# Tuning a minibinder against a Microbacterium cupin protein

The target, an (S)-ureidoglycine aminohydrolase cupin domain-containing protein from Microbacterium: MTRLEPFQPLDVAAVDVAGISVPDDLRLEGEPSTGFIDVAVVGDTTVGIWEMTAGSMRDIEADEVFVVVSGEATVELIGEDGQVTRTIELRAGSLCRLETGMLTRWHVPVALRKVYILRDIEPEP

The starting binder, 65 residues long: MSIEEILEEAMRRYGITRPMMDRLIKLFGSPEVLIDAVRNGEDGSDVPNHTAYIVYKMLRRFVNQ

Backbone model:
């Protein structure tokens, strides 16, 4: 199991994040896969790595901050009427906040890898 | 508590929306399969969606407290 140990840097690009095909009801275009791995708990936060391969999907977001390490995405925010209300473009270095319940569509032309930071759900040692 | 009551209370406590919970249920196939996995302490890391995995962990914490 890959873990971010103190004083032992991790090459985010080299971590094996074995992906699983996006389920049919979430898939929009192509044959994307997603994968994720939690690598550390720091205080009350979890730090991990997420990847989506080329394709498109819809998602429901959790409360998190992330920074894109590699790849590209166009992400659409979907309003209550099903219309796109906002669109953002992500690339390496993009720092972004998502909130619980945001409905999104991810369009990934080049596999995207991000580091995410979110509140630790399992805070007990 | 019934399974539905368990799910509703977890949603209230952790701020899980109905669409988030419904997605998790669909990935497991039914509320019964989901609750059985949670009670058996399955880690859920093979759940094919990160948000669903986060919701799974919240539910596991609630059920096993």

The binder's second helix lies against target Pro23, Asp25, Leu26, Ile60 and Thr100. A binder loop reaches target Asp59, and the fourth helix runs from the target's aromatic Phe36, Trp50 and Tyr116 to its acidic tail around Ile121. All structures and outcomes here come from computation, not experiment.

Each variant is made from, and compared with, the working design, meaning the best so far.

## 1. Asn49Ser

What happens when binder loop residue Asn49 shrinks to serine?

Prediction: The swap is strongly deleterious. Asn49 hydrogen-bonds to target Asp59, and with serine the binder cannot be placed reliably. The shorter side chain may not reach that partner.

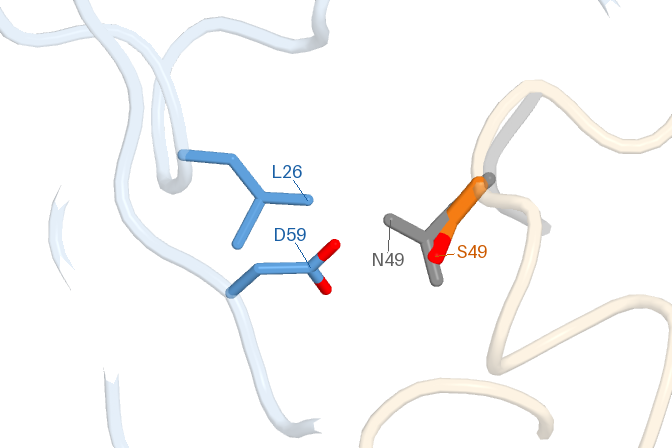
Asn49Ser, with the old side chain in gray, the new in orange, and target Leu26 and Asp59 in blue. Dashes in these pictures mark polar contacts in a single prediction; the text counts only contacts that most of the models share.

## 2. Val38Ile

Does Val38Ile, in the binder's third helix, make a difference?

Prediction: It is neutral. Neither side chain keeps in contact with the target, so the extra carbon appears to add nothing there.

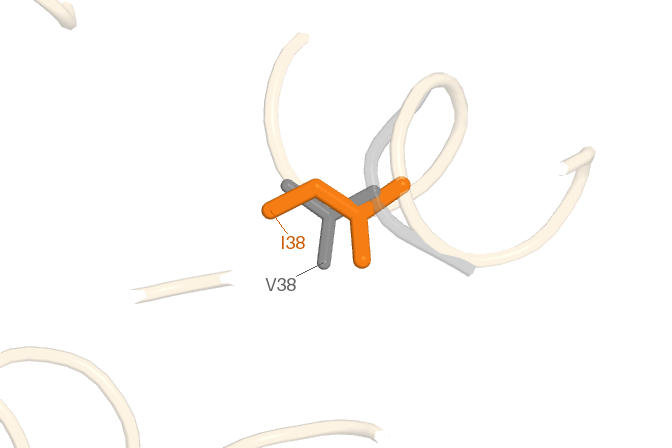
Val38Ile, with no target residue near enough to show.

## 3. Asp46Tyr/Met58Arg/Arg61His

How does the binder fare with Asp46Tyr/Met58Arg/Arg61His, spanning the loop and fourth helix?

Prediction: The combination is neutral. Binder Arg58 keeps methionine's contact with target Ile121, adding backbone hydrogen bonds to Arg119 and Asp120 and a salt bridge to Glu122. Position 61 shifts from target Pro123 to Ile121, position 46 still only grazes Ile20, and binder Lys26 leaves Asp25. The added polar contacts bring no net gain.

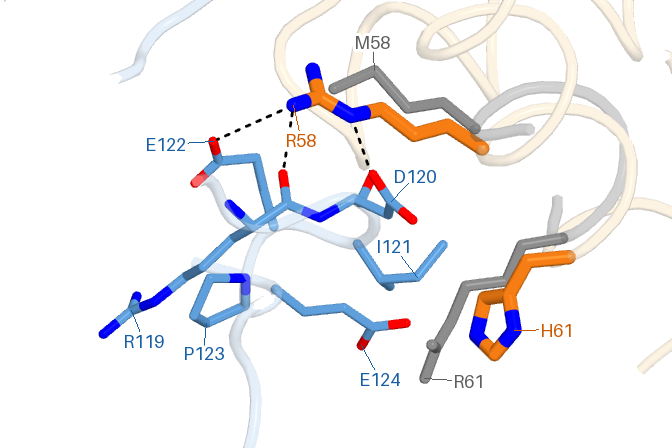
Met58Arg/Arg61His beside the target stretch from Arg119 to Glu124.

## 4. Met20Leu

What does Met20Leu, exchanging one hydrophobic residue for another in the second helix, do?

Prediction: Its effect is strongly deleterious. Met20 rests on target Thr100, whereas leucine meets Ile60, and binder Thr51 picks up target Glu61 and Ala62. A branched side chain may fit this spot less well than flexible methionine, though the contacts hardly explain so large a loss.

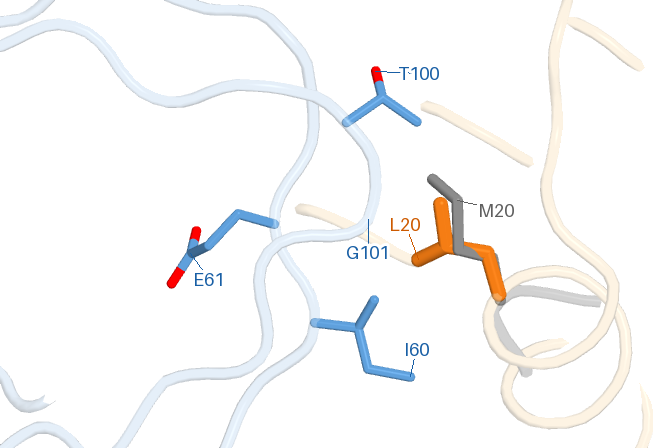
Met20Leu among target Ile60, Glu61, Thr100 and Gly101.

## 5. Phe28Leu/Ser45Arg/Met58Arg

What follows from Phe28Leu/Ser45Arg/Met58Arg, in the second helix, loop and fourth helix?

Prediction: This set is beneficial and becomes the working design. Position 28 stays off the target, position 45 brushes target Ile20 instead of Phe36, and position 58 remains on Ile121. Binder Tyr14 gains target Pro123 and Met20 gains Ala62, while Pro48 loses Ile20 and Arg61 loses Pro123. Extra positive charge may suit this acidic target, but no single swap can be credited.

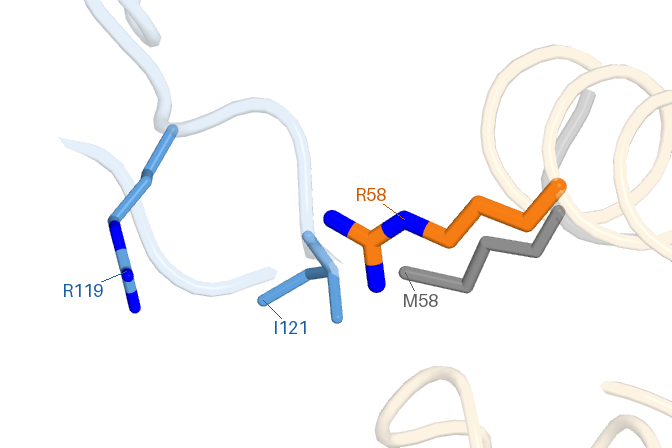
Met58Arg with target Arg119 and Ile121.

## 6. Leu27Met/Pro48Tyr/Tyr53Val

How does the interface respond to the reshaped side chains of Leu27Met/Pro48Tyr/Tyr53Val?

Prediction: Together they are strongly deleterious. Binder Leu27 and Pro48 lie against target Pro23, and Tyr53 against Phe36, but the variant yields no trustworthy complex. Crowding near Pro23 or lost aromatic packing could be responsible.

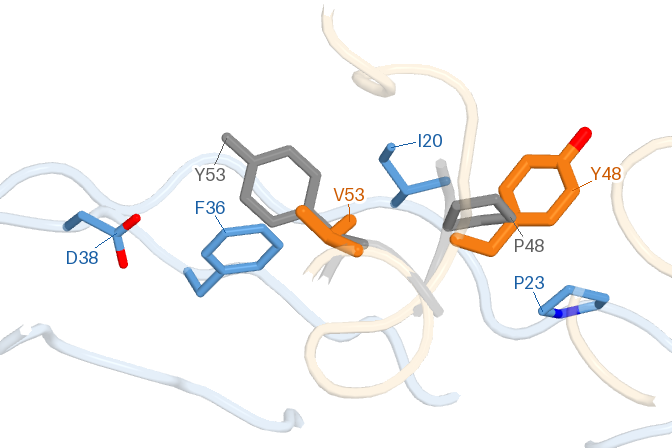
Pro48Tyr/Tyr53Val near target Ile20, Pro23, Phe36 and Asp38.

## 7. Tyr53Ile/Arg58Val/Arg61Asn

What if the fourth helix carries Tyr53Ile/Arg58Val/Arg61Asn?

Prediction: The variant is strongly deleterious. In the working design, Tyr53 touches target Phe36, Arg58 touches Ile121, and Arg61 bonds to the Ile121 backbone and pairs with Glu122. After the swaps, the binder's placement is uncertain. Besides altering those contacts, all the replacements are only modest helix formers, which may contribute.

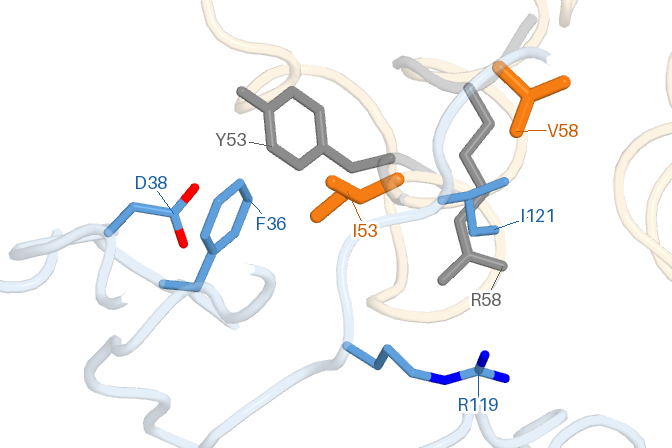
Tyr53Ile/Arg58Val with target Phe36, Asp38, Arg119 and Ile121.

## 8. Leu7Ile

Does moving a side-chain branch in the first helix, with Leu7Ile, matter?

Prediction: The change is neutral. Neither residue has a lasting target contact. Binder Arg61 loses its hydrogen bond to the target Ile121 backbone, suggesting that this bond is dispensable.

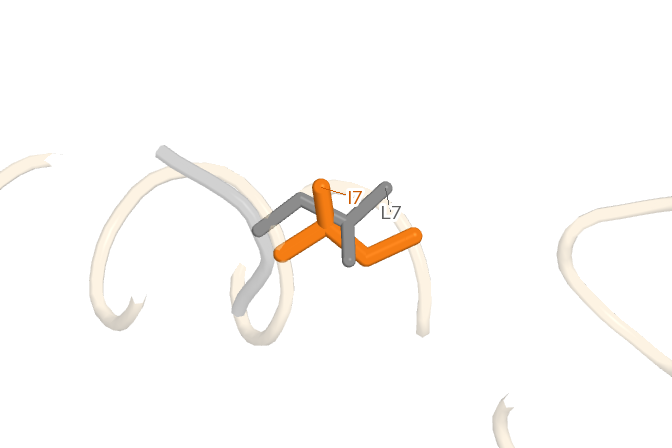
Leu7Ile, with no target residue in drawing range.

## 9. Tyr14Met/Asn49Tyr/Thr51Glu

Where does Tyr14Met/Asn49Tyr/Thr51Glu, in the first helix, loop and fourth helix, take the design?

Prediction: These swaps are strongly deleterious, leaving no dependable binding arrangement. Beforehand, binder Tyr14 contacts target Ile121 and Pro123, Asn49 bonds to Asp59, and Thr51 bonds to the Ile60 backbone. Tyrosine may be too bulky at 49, and glutamate may be repelled by target Asp59 and Glu61, but the effects cannot be separated.

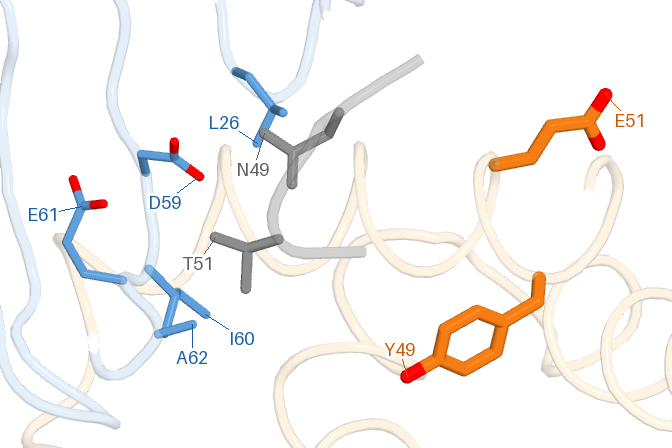
Asn49Tyr/Thr51Glu laid onto the earlier design's pose, with target Leu26, Asp59, Ile60, Glu61 and Ala62.

## 10. Arg23Met

What comes of removing a second-helix charge with Arg23Met?

Prediction: The swap is beneficial and joins the working design. Binder Arg23 lies on target Leu26 and Ile60, but close to the target's own Arg58. Methionine keeps the hydrophobic contacts and probably relieves repulsion between the positive charges. Binder Pro48 also regains target Ile20.

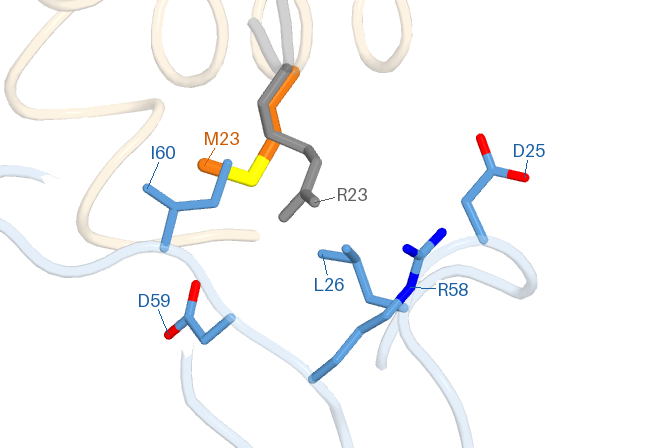
Arg23Met amid target Asp25, Leu26, Arg58, Asp59 and Ile60.

## 11. Arg58Met

What happens if Arg58Met restores the binder's original residue?

Prediction: The reversal is neutral. Methionine still meets target Ile121 but cannot make arginine's hydrogen bond to the Arg119 backbone. Neither that bond nor the charge seems necessary in this setting. The working design keeps arginine.

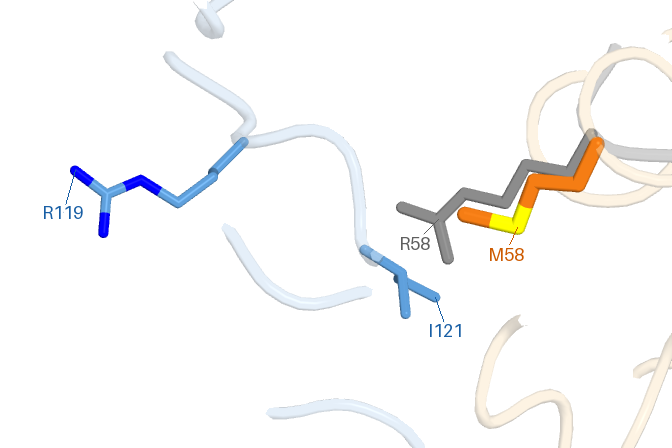
Arg58Met next to target Arg119 and Ile121.

## 12. Glu42Asp

How does Glu42Asp, which shortens an acidic loop residue, turn out?

Prediction: It comes out neutral. The charge is preserved, and neither version holds a contact with the target.

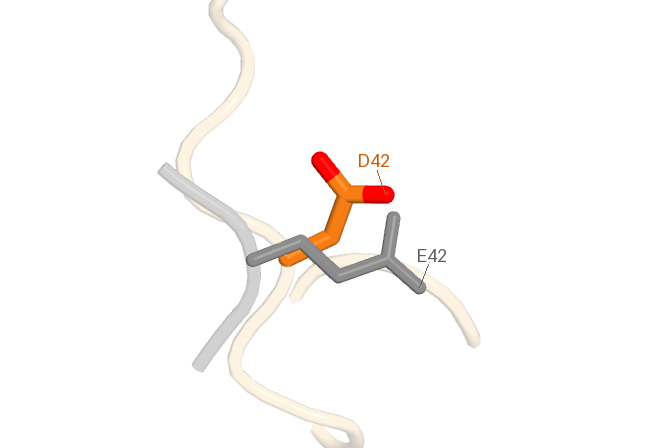
Glu42Asp, with no target residue close enough to appear.

## 13. Ser2Thr

What about Ser2Thr, near the binder's amino terminus?

Prediction: This swap is neutral. Both residues are small and polar, and neither engages the target steadily.

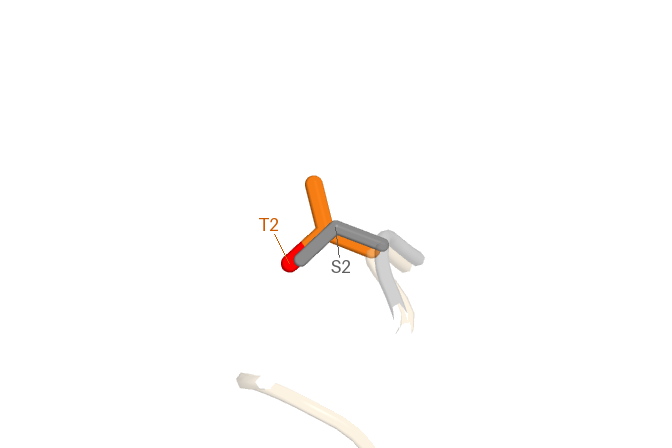
Ser2Thr, shown without target residues because none is nearby.

## 14. Asp46Asn

Does taking a negative charge off the loop with Asp46Asn change anything?

Prediction: The effect is neutral. Either residue only skims target Ile20, so reducing negative charge at this edge apparently offers little, even against an acidic target.

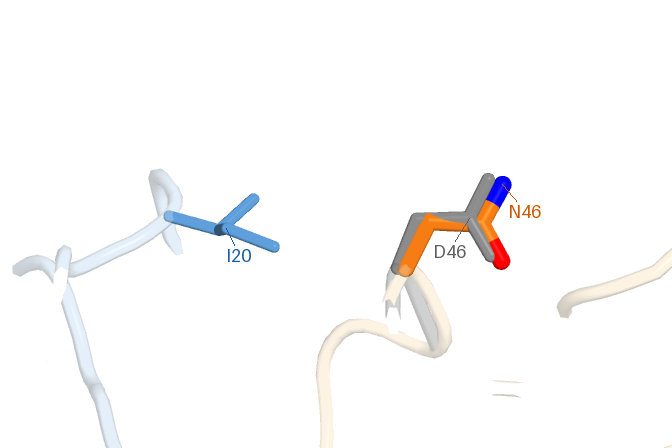
Asp46Asn beside target Ile20.

## 15. Met20Phe/Lys26Leu/Asn49Ile

How does a more hydrophobic face, made by Met20Phe/Lys26Leu/Asn49Ile, perform?

Prediction: The set is strongly deleterious, and no convincing complex emerges. Leucine cannot reproduce Lys26's salt bridge to target Asp25, nor isoleucine Asn49's hydrogen bond to Asp59. Phenylalanine may also fit poorly where Met20 meets target Ala62 and Thr100. Any of these could contribute.

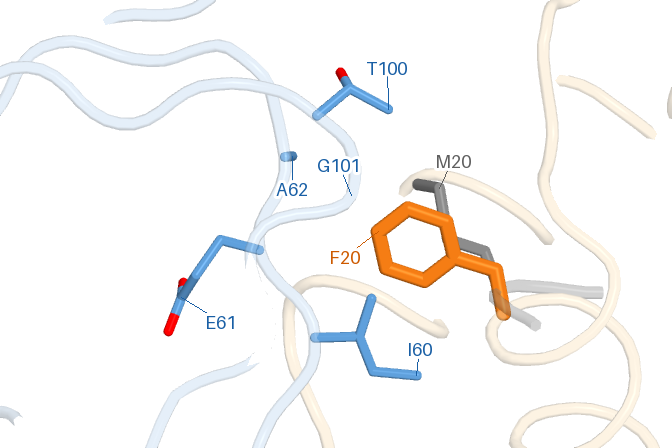
Met20Phe with target Ile60, Glu61, Ala62, Thr100 and Gly101.

## 16. Met20Gln/Arg45Gly/Arg58Asn

And what of Met20Gln/Arg45Gly/Arg58Asn, which brings in two amides and a glycine?

Prediction: This combination is strongly deleterious. The binder no longer finds a clear position. Glutamine puts a polar group where Met20 meets target Ala62 and Thr100, and asparagine may fall short of binder Arg58's partners, Arg119 and Ile121. Arg45 scarcely reaches target Met1, but glycine could loosen the loop. The individual effects are unresolved.

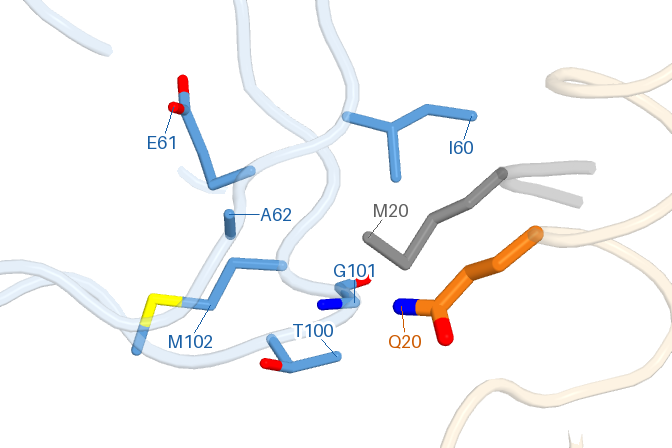
Met20Gln laid onto the earlier design's pose, near target Ile60, Ala62, Thr100 and Met102.

## 17. Arg61Lys

What is the effect of Arg61Lys, late in the fourth helix?

Prediction: It is neutral. Arginine now only brushes target Asp120 and Ile121, and lysine, with the same charge, touches Ile121 and Glu122 just as lightly.

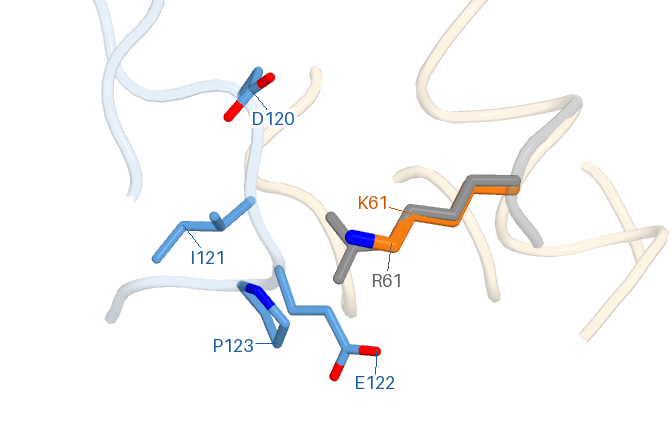
Arg61Lys alongside target Asp120, Ile121, Glu122 and Pro123.

## 18. His50Asn/Tyr53Val/Arg61His

How does the fourth helix do with the smaller side chains of His50Asn/Tyr53Val/Arg61His?

Prediction: The swaps are strongly deleterious. Asn50 still contacts target Phe36 and Trp50 but loses histidine's packing and hydrogen bond with Tyr116. Val53 stays on target Phe36, His61 settles on Ile121, and binder Met23 and Asn49 both leave Leu26. Losing Tyr116 is a plausible cause, though no variant isolates it.

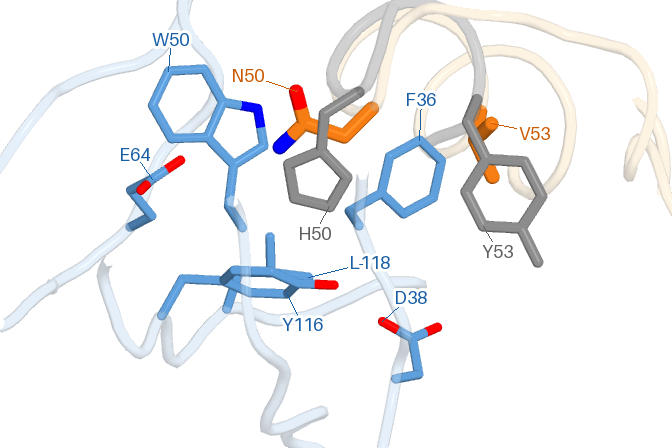
His50Asn/Tyr53Val facing target Phe36, Trp50, Tyr116 and Leu118.

## What this target wants from a binder

The best design is variant 10, which carries Arg23Met/Phe28Leu/Ser45Arg/Met58Arg and is predicted to be far better than the start.

Its sequence: MSIEEILEEAMRRYGITRPMMDMLIKLLGSPEVLIDAVRNGEDGRDVPNHTAYIVYKRLRRFVNQ

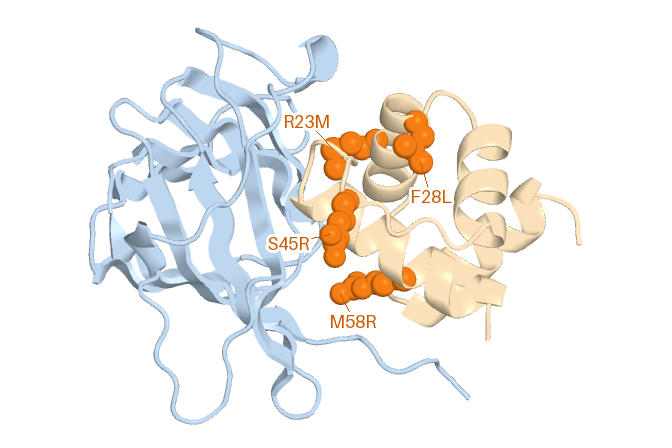
The final complex, with the target in pale blue, the binder in pale orange, and side chains that differ from the start as orange spheres.

Single swaps give the clearest guidance. The predictions favor methionine over leucine at binder position 20, against target Ala62 and Thr100. At 23 they favor an uncharged, hydrophobic side chain on target Leu26 and Ile60, and at 49 an asparagine that hydrogen-bonds to target Asp59.

Evidence from combined swaps is less direct, but it favors keeping binder His50 and Tyr53 on the target's aromatic patch, Thr51 on the Ile60 backbone, Lys26 opposite Asp25, and Leu27 and Pro48 on Pro23. Binder Ile54 on target Leu118 and Lys57 paired with Asp38 also belong to the modelled interface, though neither is tested.

The predictions argue against placing a positive charge beside target Arg58, giving up the bond to Asp59, or trimming the rings that face the aromatic patch. They tolerate conservative swaps away from the interface, and show no clear reward for extra polar contacts with the target's tail.